Single-residue changes in a minibinder against a Corynebacterium HEPN domain-containing protein

The target is a SAV-6107-like HEPN domain-containing protein from Corynebacterium.

Target sequence: MSSVISATTGTVMGAASHHGQGTKRVGSFLSAAESLLASASAHLGEGKCDLALEDAYRAALRVAGAVNASSPVIARRKRLPTSAWDKLSLTGEVGKGWAVQFKRYSALRGRVASGIVEHPPRADVVALLDLAYAFYDDAVFGPDGAAVA

Starting minibinder sequence: MNISEEELAAGMRRMPGHDSEDFEYNEEVAVAFAKRNGIEVRSKEDAKELVELMKKVNRKIVAEQ

In silico complex, binder last:
């Protein structure tokens, strides 16, 4: 866990103790996301678009897990939705924006996993993977990335 | 529709995504899964029942990991 970008944690008033308790979980989520992004890229390069799509989607879920784990809003709630995207939406307008974009892929993921779509269009998989990488970069390096890193 | 949770779980573990959290189940997905695994779904009510059972089994599989 690097402090290179974490200098901005001071902009989150009163949340330091929650961030300290959740740092190990956040790191675990981001490490898993990085591995899944690498795996998705490898599958895409091999033409295995169905596997690439699943790994890219799971990577995005892991990034959402990291954001949710570091969120004071999530930590304070007595009742939480079960969906990672619905939790992410509760974290703020930035999280809501990411959640809306990724939720558009839920139906395609289900159809591919169930064999309804054997070969998802490469363009859709590339778009999802690019979005997942952008989400990862935002969570680590963006304005609020210090809270996640 | 007569399938044990164990038989359903075995089928689900063979399919990408069914061992992952936040997998979205609906009647279309359940019917396609049933067809590939030899499960008879004769009505919309059967499909709805299968959706709920798959969600339950998915949660158990994820919890094992």
């Amino acid at each position: 866990m690097s402090s290179v970008i974490s200098a901005t944690t001071g902009t989150v008033m009163g949340a330091a103790s929650h961030h300290g308790q959740g740092t190990k979980r956040v790191g675990s989520f981001l490490s898993a996301a990085e591995s899944l992004l690498a795996s998705a890229s490898a599958h895409l390069g091999e033409g295995k678009c169905d596997l690439a799509l699943e790994d890219a989607y799971r990577a995005a879920l892991r990034v959402a897990g990291a954001v949710n784990a570091s969120s004071p809003v999530i930590a304070r709630r007595k009742r939480l939705p079960t969906s990672a995207w619905d939790k992410l939406s509760l974290t703020g307008e930035v999280g809501k924006g990411w959640a809306v974009q990724f939720k558009r892929y839920s139906a395609l993921r289900g159809r591919v996993a169930s064999g309804i779509v054997e070969h998802p269009p490469r363009a859709d998989v590339v778009a999802l993977l690019d979005l997942a990488y952008a989400f990862y970069d935002d969570a680590v390096f963006g304005p609020d990335g210090a809270a996640v890193a | 529709m007569n399938i044990s949770e164990e038989e359903l779980a075995a089928g689900m573990r063979r399919m990408p995504g069914h061992d992952s959290e936040d997998f979205e189940y609906n009647e279309e997905v359940a019917v396609a899964f049933a067809k590939r695994n030899g499960i008879e779904v004769r009505s919309k009510e059967d499909a709805k029942e299968l959706v709920e059972l798959m969600k339950k089994v998915n949660r158990k599989i994820v919890a094992e990991q």

Every structure and every effect on binding described here is a computational prediction, not a measurement.

The first candidate, E24D, is predicted to be harmless, scoring about level with the starting design. Binder Glu24 lies in a loop and rests against target Ser106, and the shorter aspartate keeps both that contact and the negative charge. Binder Met15 loses touch with target Ser114 at no evident cost. The starting design remains the incumbent, the best design so far.

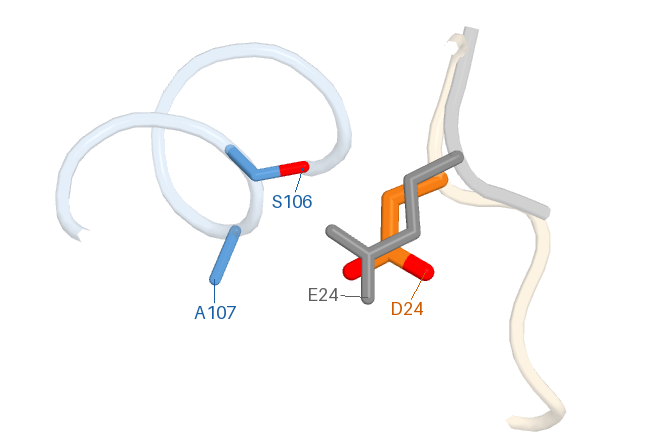
E24D beside target Ser106 and Ala107, with the old side chain in gray, the new one in orange and target residues in blue. Here and below, any dashes link polar atoms that lie close in one sampled model; the discussion ignores those that don't recur across predictions.

G17V scores below the incumbent and is dropped. Binder Gly17, in the same loop, only grazes target Glu54 and Arg109, yet with valine there the binder can no longer be placed reliably on the target. Glycine allows tight spacing and backbone angles that other residues tolerate poorly, and the loop may need one or both.

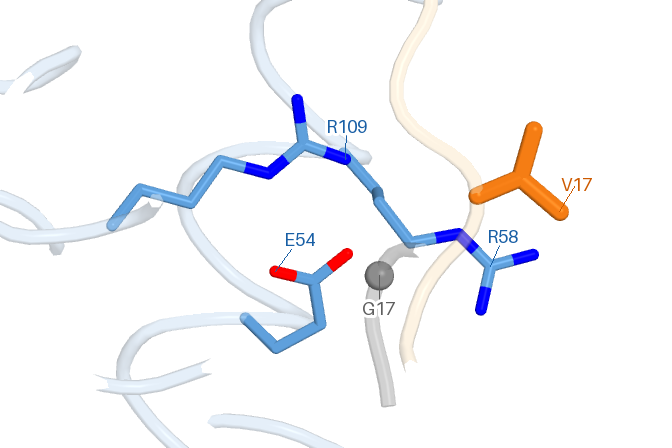
G17V with target Glu54, Arg58 and Arg109.

The change N26T is predicted to be helpful. Neither asparagine nor threonine at this binder loop position touches the target consistently, and the only difference noted elsewhere is the loss of the contact between binder Met15 and target Ser114. The contacts therefore do not explain the gain, although threonine might steady the backbone leading into the binder's second helix. This candidate becomes the incumbent.

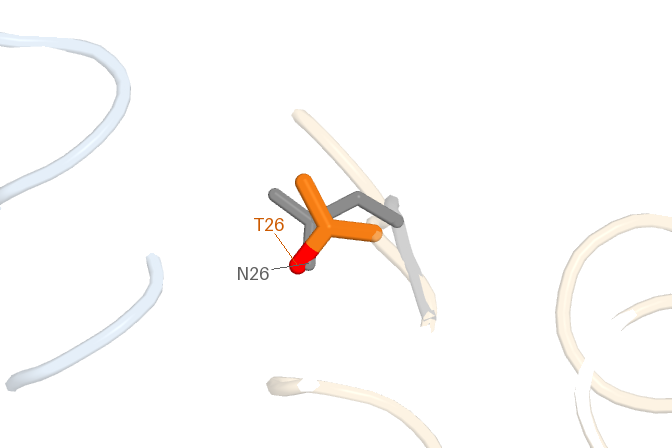
N26T, with no target residue near enough to be drawn.

With D19E, the design scores below the incumbent. Binder Asp19 forms a salt bridge from the loop to target Arg58. Glutamate offers the same charge on a side chain one carbon longer, but the modelled complex becomes uncertain, which suggests that reach or local loop geometry matters as well as charge. Asp19 stays.

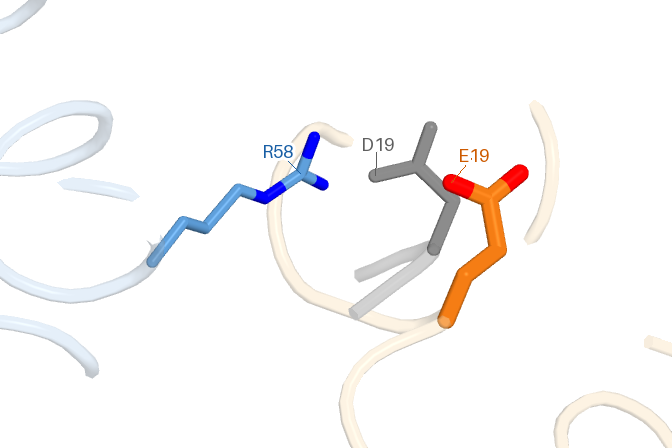
D19E and target Arg58.

F23W is predicted to be very harmful. The ring of binder Phe23 extends from the loop to lie against Arg109, Gly110 and Ala113 on a target helix, where the small glycine and alanine leave room for a flat hydrophobic group. Tryptophan gives no dependable binding arrangement, perhaps because its double ring is too large for that space. The change is rejected.

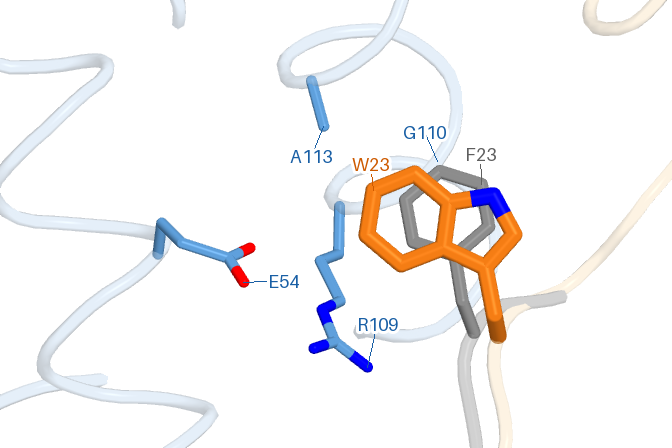
F23W among target Glu54, Arg109, Gly110 and Ala113.

The next candidate, P16M, scores below the incumbent and is set aside. Binder Pro16 makes only glancing contact with target Leu51, Glu54 and Ala113, and the methionine variant has no well-defined position on the target. Since proline restricts the backbone, its value may lie in shaping the loop, which a flexible methionine would do less well.

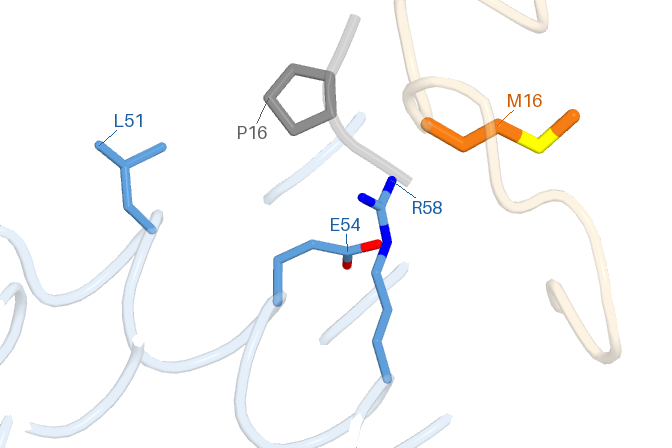
P16M with target Leu51, Glu54 and Arg58.

G17Y is predicted to be harmful. In the incumbent, the backbone of binder Gly17 hydrogen-bonds to target Glu54, and with tyrosine the docking becomes unreliable. As with valine, an added side chain may crowd the site or alter a backbone conformation that glycine adopts easily. Glycine is retained.

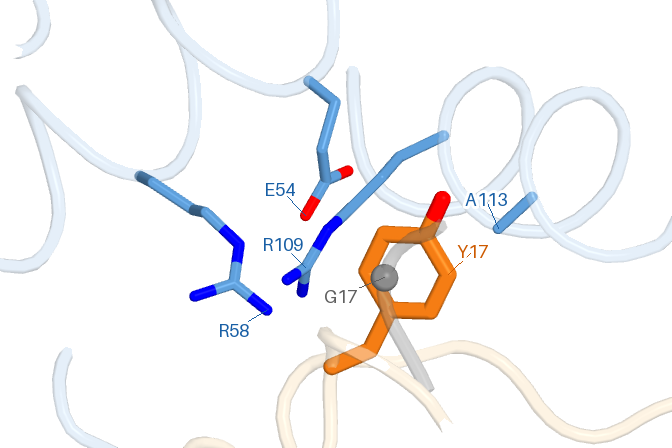
G17Y with target Glu54, Arg58, Arg109 and Ala113.

For F23Y, the prediction falls far below the incumbent. Tyrosine adds only a hydroxyl to the binder ring that lies on target Arg109, Gly110 and Ala113, yet the model no longer settles on a bound position. Together with the tryptophan result, this suggests a snug site with little tolerance for extra bulk or a polar group. Phe23 stays.

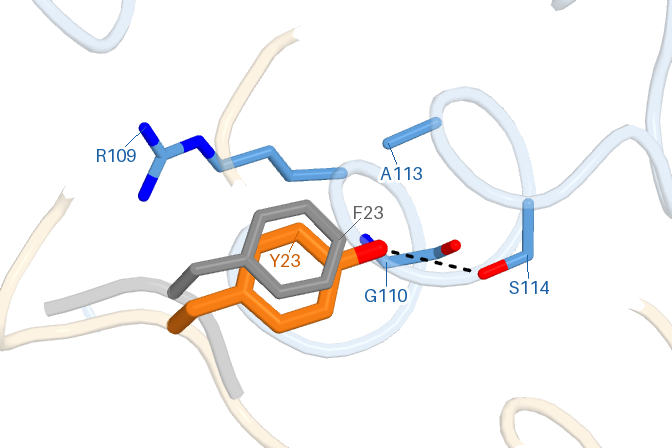
F23Y against target Arg109, Gly110, Ala113 and Ser114.

D22K is predicted to be strongly harmful and is discarded. Binder Asp22 sits in the loop against target Leu61, Ser83 and Ala84, hydrogen-bonding to Ser83 and to the backbone of Ala84. A short carboxylate is well suited to accepting bonds from hydroxyl and backbone NH groups. Lysine is longer, cannot accept such bonds through its charged tip and would bring positive charge near target Arg109, any of which could explain why no trustworthy complex emerges.

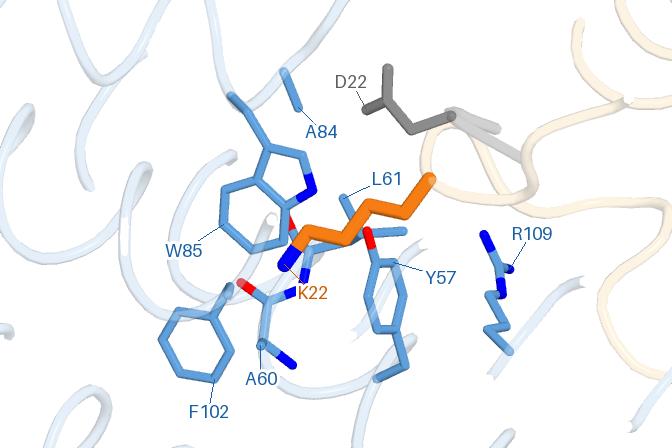
D22K, with the variant laid onto the earlier design's pose, among target Tyr57, Leu61, Ala84, Trp85 and Arg109.

The candidate carrying G17T scores far below the incumbent. The backbone hydrogen bond from binder Gly17 to target Glu54 again gives way to an uncertain complex. Because hydrophobic, aromatic and small polar replacements all fare worse, the likeliest reading is that this position needs the absence of a side chain. The incumbent is unchanged.

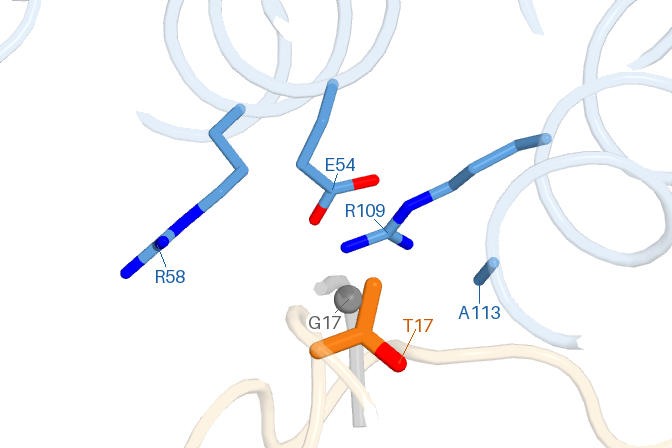
G17T with target Glu54, Arg58, Arg109 and Ala113.

E21A is predicted to be very helpful and becomes the incumbent, carrying N26T with it. Binder Glu21, in the loop, forms a salt bridge with target Arg62 in the starting design, but by this stage it engages the target through a backbone hydrogen bond to Arg109. Alanine makes no lasting contact of its own, and the hydrogen bond from binder Glu24 to target Ser106 also disappears. In exchange, binder Met15 and Pro16 settle against target Ala113, and binder Glu28 against target Arg111. Removing a charge from this acidic loop may let it seat better, so the benefit appears to be indirect.

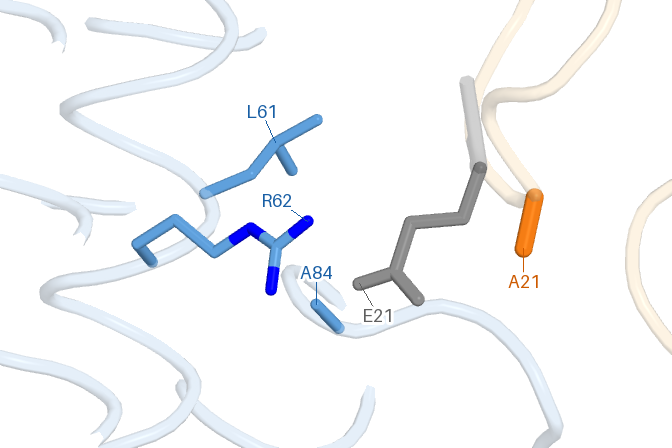
E21A near target Leu61, Arg62 and Ala84.

A21D, in turn, scores far below the new incumbent and is not kept. The aspartate only brushes target Leu61, Arg62 and Arg109, forming no salt bridge despite the nearby arginines, and binder Met15 loses its contact with target Ala113. Both acidic residues at binder position 21 thus fare much worse than alanine, consistent with a carboxylate that costs more here than it recovers through pairing.

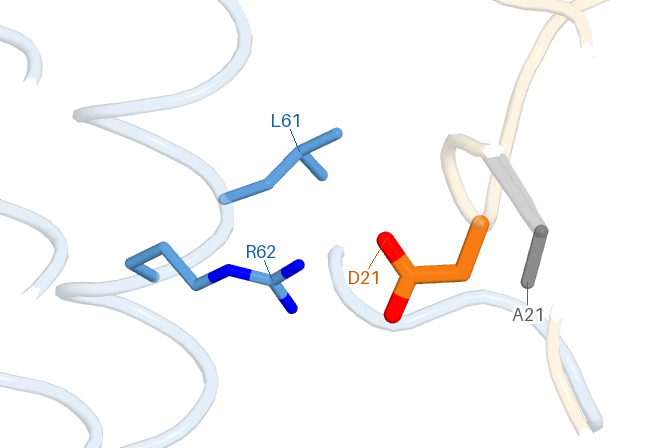
A21D beside target Leu61 and Arg62.

The prediction for V29E is that it is very harmful. Binder Val29, on the second helix, fits against target Gly110 and Ser114, a surface suited to a compact nonpolar side chain. Glutamate leaves the binder without a reliable placement, plausibly because it forces a longer, charged group into that close contact. Valine is retained.

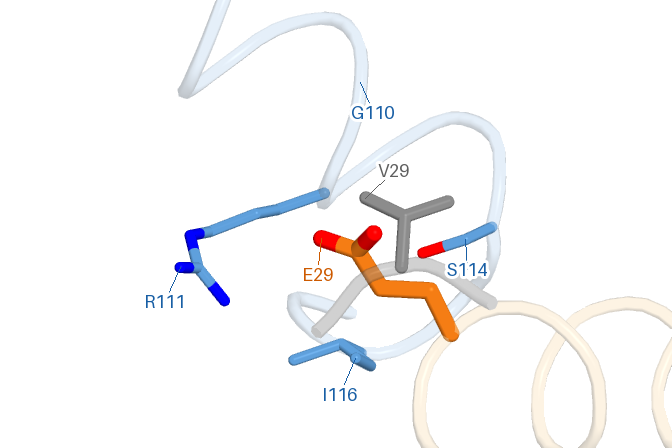
V29E with target Gly110, Arg111, Ser114 and Ile116.

M15H also scores far below the incumbent. Binder Met15 reaches from the loop to cover target Ala113 and Ser114, and its flexible, nonpolar chain can mould itself to such small residues. Histidine is more rigid and more polar, which may be why the bound arrangement becomes doubtful. The change is dropped.

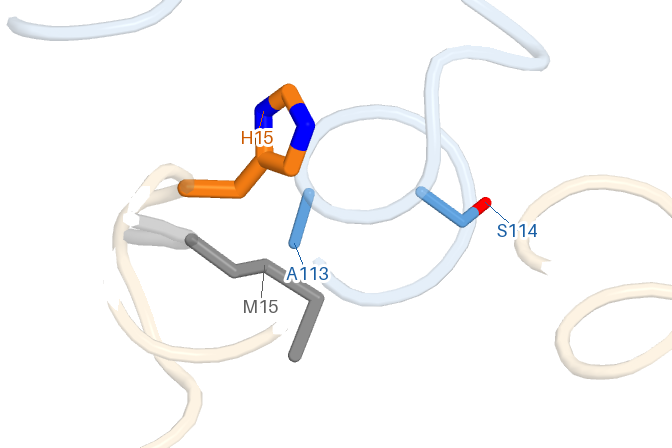
M15H beside target Ala113 and Ser114.

E24K is predicted to be strongly harmful, although lysine at this binder position rests against target Ser106 just as glutamate does. The contacts do not account for the drop. One possibility is that a positive charge is unwelcome beside a target helix bearing Arg109 and Arg111. The incumbent stands.

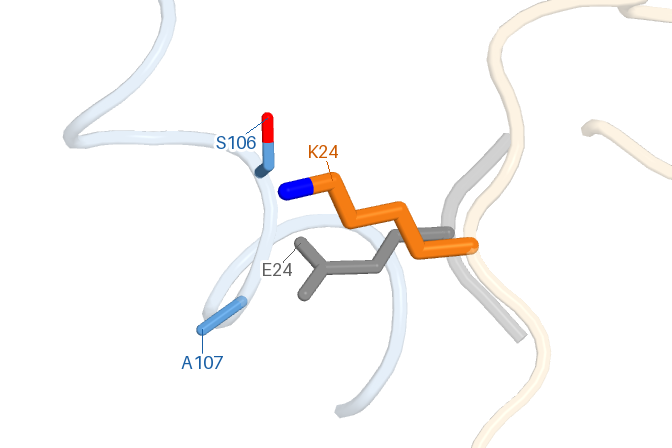
E24K next to target Ser106 and Ala107.

With E24L, the candidate scores above the incumbent and replaces it, keeping N26T and E21A. Leucine maintains the contact with target Ser106 and extends it to Ala107. Binder Glu24 no longer hydrogen-bonds to Ser106 in the outgoing design, so little seems to be given up, and an uncharged, hydrophobic side chain probably covers this patch of helix better.

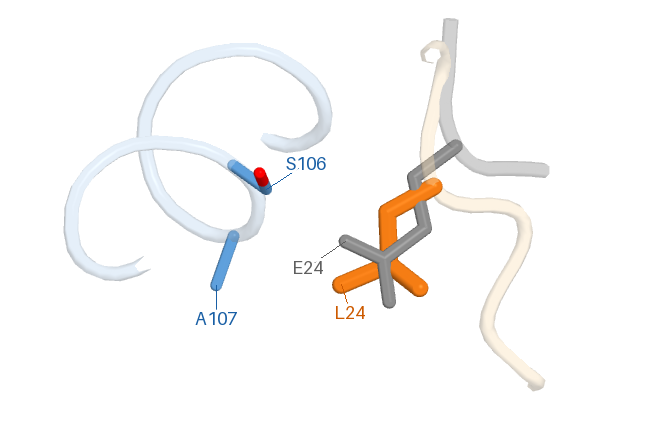
E24L next to target Ser106 and Ala107.

A9K is predicted to be harmless, with no clear movement in either direction. Position 9 lies on the binder's first helix, and neither alanine nor lysine there makes regular contact with the target. A site away from the interface can plausibly absorb the added length and charge. The incumbent keeps Ala9.

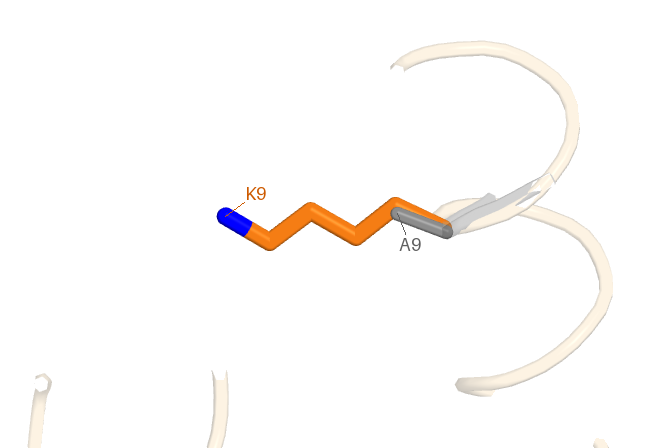
A9K, with no target residue near enough to be drawn.

L24D scores far below the incumbent and is rejected. Aspartate still touches target Ser106 but gives up Ala107, and binder Met15 loses its hold on target Ala113. The same residue was harmless in the first candidate, where it replaced glutamate in a different background. Here it replaces leucine, and the loss of nonpolar coverage probably contributes to the fall.

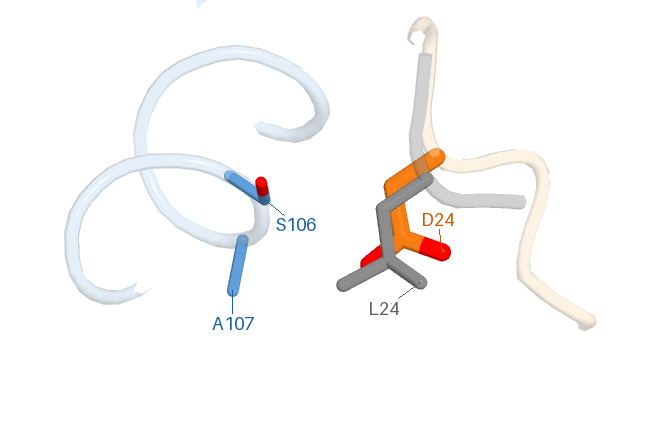
L24D next to target Ser106 and Ala107.

The best design overall is E21A/E24L/N26T, which scores far above the starting design and has a confidently predicted interface.

Final sequence: MNISEEELAAGMRRMPGHDSADFLYTEEVAVAFAKRNGIEVRSKEDAKELVELMKKVNRKIVAEQ

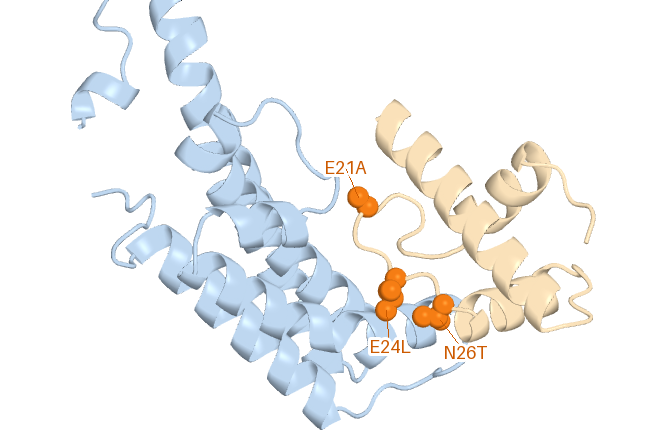
The whole final complex, with the target in pale blue, the binder in pale orange and the side chains that differ from the start as orange spheres.

The predictions favor a binder that covers the target helix from Ser106 to Ser114 with well-fitted nonpolar side chains. Binder Phe23 lies on Arg109, Gly110 and Ala113, with Leu24 on Ser106 and Ala107, Val29 on Gly110 and Ser114, and Met15 on Ala113 and Ser114. Larger or more polar rings at position 23, charge of either sign at 24, glutamate at 29 and histidine at 15 are all disfavored. At the edge of this patch, binder Glu28 forms a salt bridge with target Arg111 and joins binder Ala32 against target Ile116, although neither binder position was varied.

The polar anchor the predictions favor is binder Asp22, which in the final model nestles against target Leu61, Ser83, Ala84 and Trp85 and hydrogen-bonds to Ser83 and the backbone of Ala84 and Trp85. Lysine is a poor substitute there. Binder Ser20 adds an untested hydrogen bond to target Arg109. The target's arginines do not make every acid useful, however, and binder position 21 does best as a small, neutral alanine, which ends up against target Thr82.

The predictions also favor residues that may shape the binding loop: Pro16, which rests on target Ala113, Gly17 over every replacement tried, Asp19 over the longer glutamate, and Thr26 over asparagine. On this evidence, a design should keep that loop and its buried aspartate, present close-fitting hydrophobic groups to the target helix, and avoid added bulk at positions 17 and 23 and acidic side chains at 21, 24 and 29.